Client: The target is UPF0102 protein SAMN02745196_00321: MKCFNKSIGSYGEDLAENYLRNLGYIILDKNFRCNLGEIDLVCKYKDIICFIEVKSRFSNNFGYPCESIGIAKQNQLIRLSKYYITKFNLRNFNCRFDALEVSFDMNYSTPIINFIQDAFRLY

The starting nanobody, numbered sequentially along its chain, is: QVQLVQSGGGLVQAGGSLRLSCAASVRLSDILAMGWYRQAPGKQRELVADIGRYGSASYADSGKGRFTISRDNAKNTVYLQMNRLKPEDTAVYYCHAIFGGALGGEAWGQGTQVTVSS

Consultant: Every structure and every shift in binding here comes from computation, with no measurement to confirm it.

Client: I'm worried p.Arg53Phe might wreck binding. Should I be?

Consultant: Yes, binding is predicted to worsen greatly. The binder's Arg53, in CDR2, forms a salt bridge with the target's Asp29, and with phenylalanine there is no reliable bound arrangement. A rigid, uncharged ring probably makes a poor neighbor for that acidic side chain.

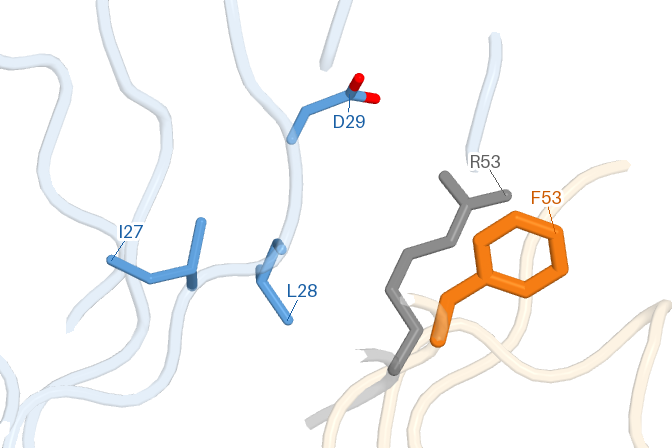
The p.Arg53Phe edit beside target Ile27, Leu28 and Asp29, with the old side chain gray, the new one orange and target residues blue. The close-ups each come from a single predicted structure, whose polar contacts are dashed; the description keeps to bonds found in a majority of the models.

Client: Is binding better after p.Tyr54Val, or not?

Consultant: Not better; it's predicted to be about unchanged. Tyr54 in CDR2 lies along the target's strand from Ile27 to Lys30 and makes a backbone hydrogen bond to target Arg21. The smaller valine only grazes Asp29. The binder shifts, however, and new contacts may compensate: its Asp50, for instance, trades a salt bridge with target Lys44 for one with Arg21. The starting sequence remains the working design.

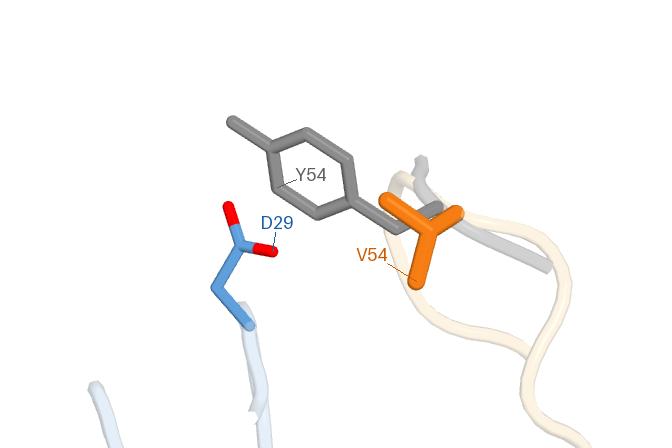
The p.Tyr54Val edit near target Asp29, with the old binder overlaid on the new pose.

Client: Does p.Phe99Leu/p.Gly100Asp reduce the binder's affinity for the target?

Consultant: No, it raises the predicted affinity. Both CDR3 residues originally just brush the target's Phe88, as Leu99 still does. Asp100 rests against the target's helical Lys87 and Phe88 and forms a salt bridge with the lysine, while binder Glu106 leaves target Phe93. The new contacts may help, but the edits come together, so neither gets sole credit. Both enter the working design.

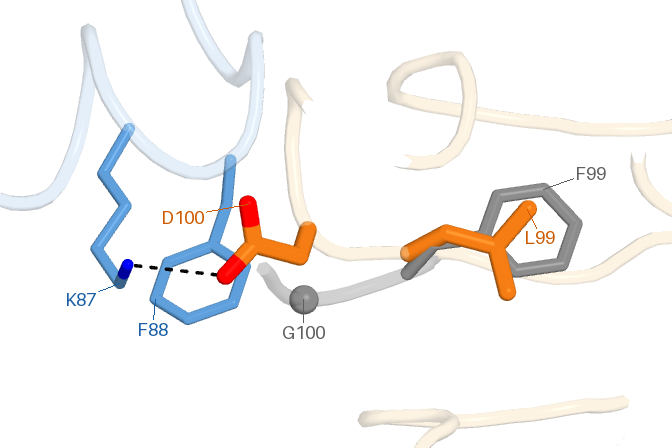
The p.Phe99Leu/p.Gly100Asp edits with target Lys87 and Phe88.

Client: Should I worry that p.Gly52Leu might wreck binding?

Consultant: Yes, predicted binding is far worse. Gly52 in CDR2 sits lightly against the target's Ile26 and Ile27, and leucine leaves no convincing complex. There may be no room for a large side chain, or the loop may need glycine's backbone freedom.

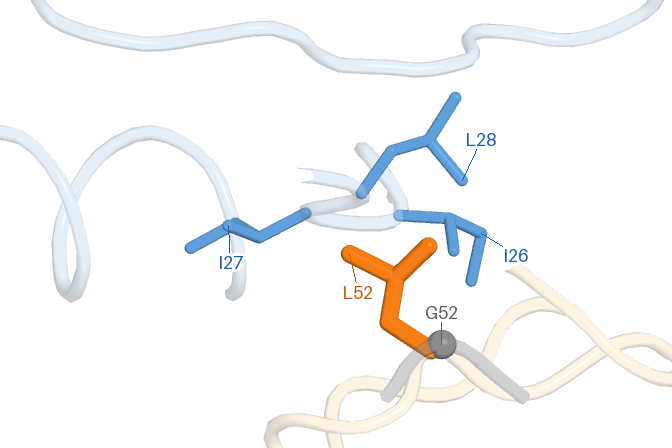
The p.Gly52Leu edit overlaid on the earlier pose, beside target Ile26, Ile27 and Leu28.

Client: Is binding better after p.Arg53Ser/p.Ser56Asn, or not?

Consultant: It's predicted to be much worse, with no dependable binding position. Binder Arg53 had paired with target Asp29, while Ser56, also in CDR2, nestled against target Arg21 and Ile26 and hydrogen-bonded to the Ile27 backbone. Serine lacks arginine's charge and reach, and asparagine may crowd the strand. Either edit, or both, could be responsible.

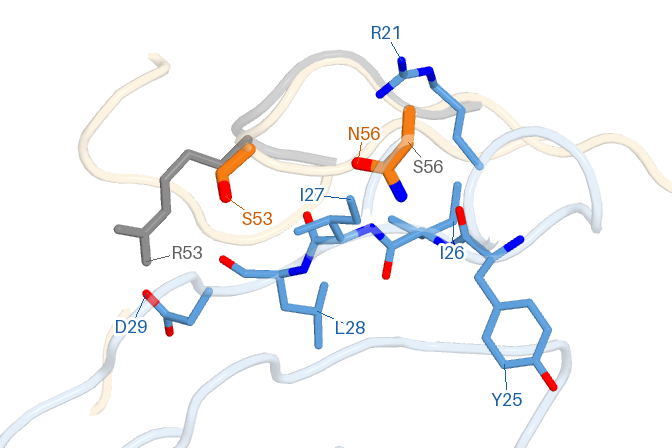
The p.Arg53Ser/p.Ser56Asn edits overlaid on the earlier pose, with target Arg21 and Tyr25 through Asp29.

Client: Does p.Gly101Thr reduce affinity?

Consultant: No, it leaves predicted affinity about as is. Gly101 in CDR3 makes a backbone-to-backbone hydrogen bond with target Lys87, whereas threonine only skims Lys87 and Phe88. Elsewhere, binder Glu106 regains target Phe93 and binder Tyr54 loses target Leu28. These changes may roughly cancel, and the edit isn't kept.

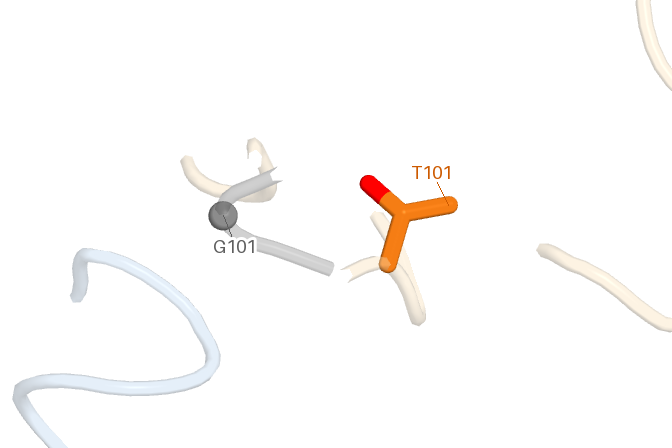
The p.Gly101Thr edit with the old binder overlaid on the new pose and no target residue close enough to draw.

Client: I'm worried p.Gly101Gln might wreck binding. Should I be?

Consultant: No, it's predicted to enhance it. Glutamine retains the backbone hydrogen bond to target Lys87 and also leans against that residue. Unlike threonine, it doesn't branch next to the backbone, which may let it add contact without disturbing the bond. Gln101 joins the working design.

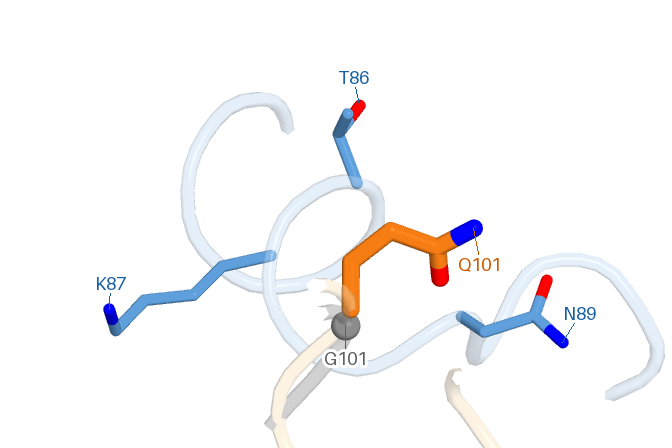
The p.Gly101Gln edit with target Thr86, Lys87 and Asn89.

Client: Is binding better after p.Ser56Ile/p.Ser58Lys, or not?

Consultant: No, the prediction is far worse, and no credible complex emerges. Both CDR2 serines had touched target Ile26, with Ser56 also meeting Arg21 and hydrogen-bonding to the Ile27 backbone. Isoleucine has no hydroxyl, and lysine brings length and positive charge to a surface that includes Arg21. Small polar residues may fit best here, though the two effects can't be separated.

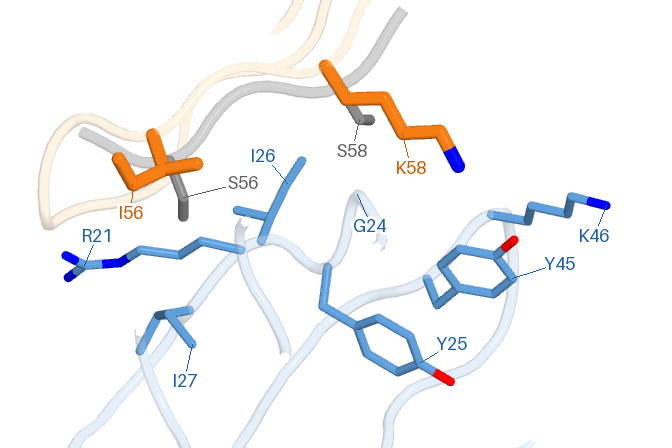
The p.Ser56Ile/p.Ser58Lys edits with target residues including Arg21, Gly24, Ile26 and Ile27.

Client: Does p.Gln101Pro reduce the binder's affinity?

Consultant: Yes, it reduces predicted affinity sharply. Binder Gln101 had held target Lys87 through close contact and a backbone hydrogen bond; proline yields no trustworthy pose. Proline has no backbone NH to donate, but threonine lost that bond at little cost, so the ring probably also forces an unsuitable shape on CDR3.

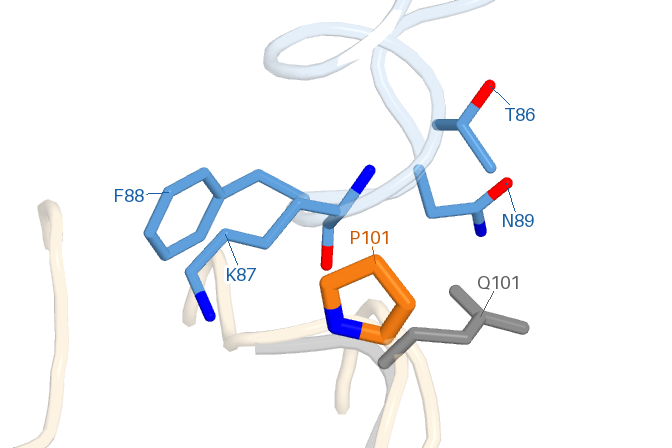
The p.Gln101Pro edit overlaid on the earlier pose, beside target Thr86 through Asn89.

Client: Should I be worried about p.Asp100Ser wrecking binding?

Consultant: No, it seems to leave predicted binding alone. Serine keeps this CDR3 position against target Phe88 but gives up the contact and salt bridge with Lys87. That charge pair therefore looks dispensable, perhaps because water competes for both partners. The working design keeps Asp100.

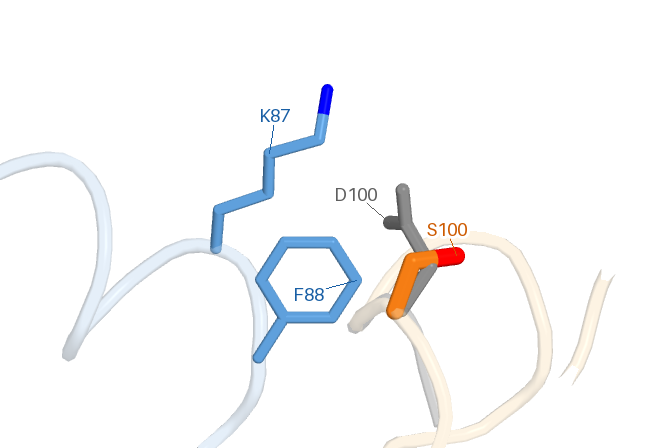
The p.Asp100Ser edit with target Lys87 and Phe88.

Client: Is binding better after p.Leu32Ile/p.Arg53Lys, or not?

Consultant: Not better; the prediction hardly moves. In CDR1, isoleucine covers the same hydrophobic target residues as leucine: Leu28, Tyr84 and Phe88. Lys53 loses the salt bridge to target Asp29 and only brushes Ile27 and Leu28, while binder Asp100 slips off Phe88. So the bridge itself seems nonessential, and a flexible, positive side chain may be enough. Neither edit is kept.

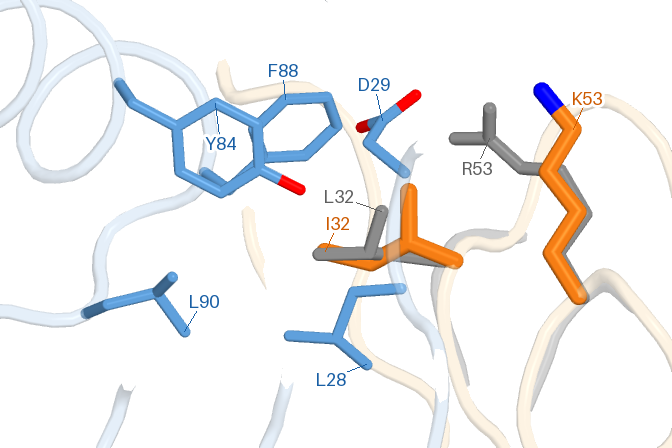
The p.Leu32Ile/p.Arg53Lys edits with target Leu28, Asp29, Tyr84, Phe88 and Leu90.

Client: Does p.Arg53Tyr reduce affinity?

Consultant: Yes, predicted affinity drops steeply. Arginine's pairing with target Asp29 is gone, and the binder finds no reliable placement. Tyrosine fares like phenylalanine despite its hydroxyl. Since the design with lysine holds up, lost charge, ring bulk or both are the likely causes.

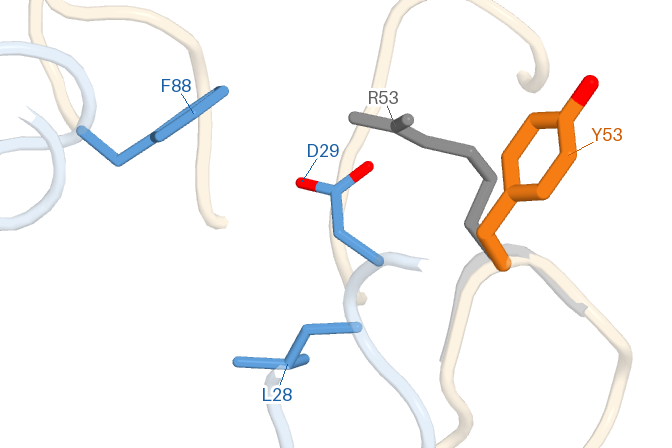
The p.Arg53Tyr edit overlaid on the earlier pose, with target Leu28, Asp29 and Phe88.

Client: I'm worried p.Ile51Phe/p.Ala57Phe might wreck binding. Should I be?

Consultant: No, predicted binding stays about level. Both CDR2 residues had only grazed target Ile26, and neither phenylalanine makes lasting contact with the target. Binder Leu32 loses Tyr84, Ser56 loses its hydrogen bond to Ile27, and Ser58 loses Ile26. The contacts don't explain why these losses cost so little. The working design stays as it is.

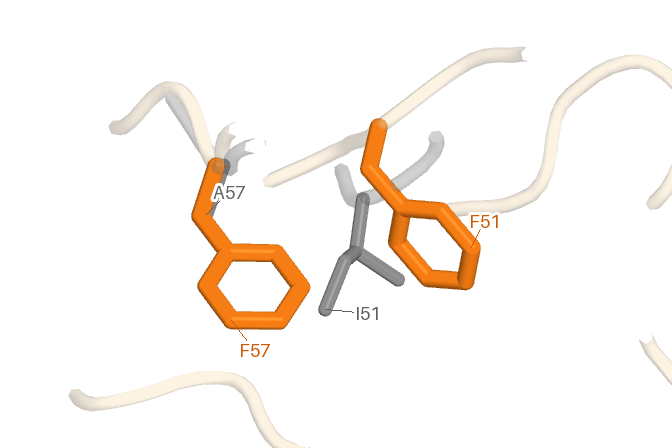
The p.Ile51Phe/p.Ala57Phe edits with the old binder overlaid on the new pose and no target residue near enough to draw.

Client: Is binding better after p.Ala33Leu, or not?

Consultant: Better, yes, according to the prediction. Ala33 in CDR1 scarcely reaches target Leu28, whereas leucine settles against the strand residues Ile26, Leu28 and Lys44. It probably fills spare space over two hydrophobic side chains and the lysine's hydrocarbon stem. Leu33 goes into the working design.

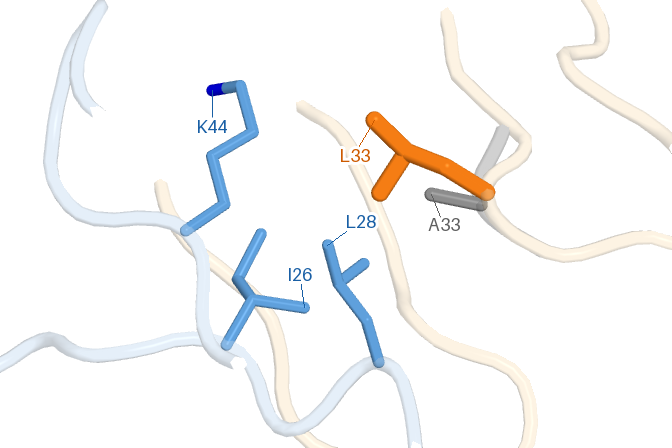
The p.Ala33Leu edit with target Ile26, Leu28 and Lys44.

Client: Does p.Asp50Lys/p.Gly105Thr reduce the binder's affinity?

Consultant: Yes, it reduces the predicted affinity. Asp50 in CDR2 touches target Ile26 and forms a salt bridge with Lys44; lysine loses both interactions and lies against Lys44, like charge beside like. In CDR3, Gly105 had brushed target Phe88, while threonine meets Asn89. Binder Gln101 loses Asn89, and Leu32 gains target Leu90. Repulsion is a plausible cause, but it isn't isolated from the threonine's effect. Neither edit is kept.

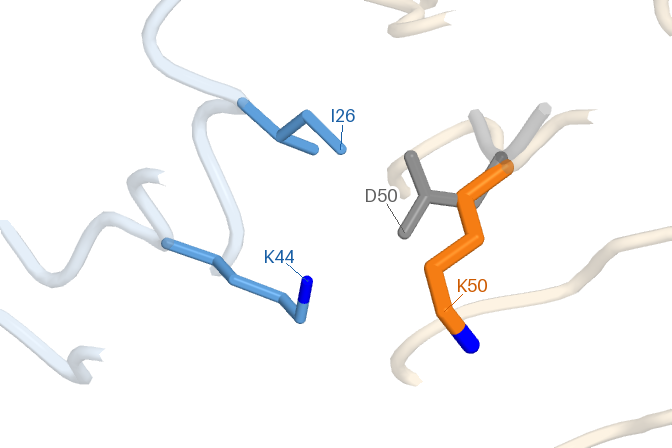
The p.Asp50Lys edit with target Ile26 and Lys44.

Client: Which design comes out best overall?

Consultant: The one carrying p.Ala33Leu/p.Phe99Leu/p.Gly100Asp/p.Gly101Gln. It is predicted to bind far better than the start, with a confidently modelled interface.

Its sequence is: QVQLVQSGGGLVQAGGSLRLSCAASVRLSDILLMGWYRQAPGKQRELVADIGRYGSASYADSGKGRFTISRDNAKNTVYLQMNRLKPEDTAVYYCHAILDQALGGEAWGQGTQVTVSS

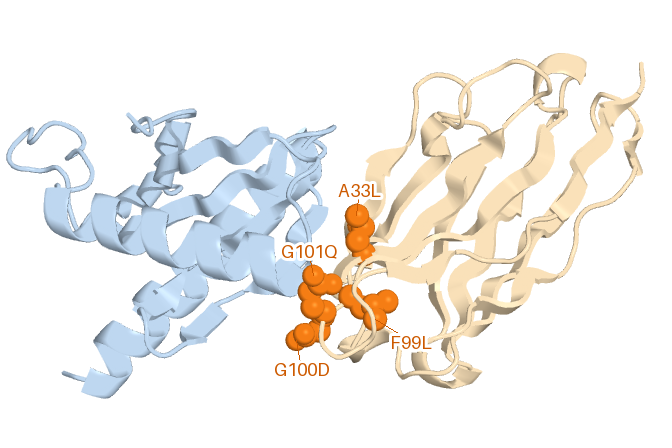
The whole final complex, with the target pale blue, the binder pale orange and side chains that differ from the start as orange spheres.

Client: What does this target want from a binder?

Consultant: The predictions favor hydrophobic cover for the target's Ile26, Leu28, Tyr84 and Phe88, supplied by leucine or isoleucine at binder position 32 and leucine at 33. Binder Ile98 extends that cover to target Leu90 and Phe93.

Along the target's strand, they favor glycine at binder position 52 and a flexible, positive residue at 53, near Asp29. The small serines at 56 and 58 and the acidic Asp50, facing target Lys44, look worth keeping, though they are only changed in paired edits. Binder Tyr54 makes broad contact, yet valine is tolerated.

At the target's Lys87, they favor glutamine at binder position 101, which adds contact while preserving the backbone bond. Aspartate and serine both serve at 100.

They disfavor leucine at 52, aromatic rings at 53 and proline at 101 and, less certainly, larger residues at 56 and 58 or a positive charge at 50.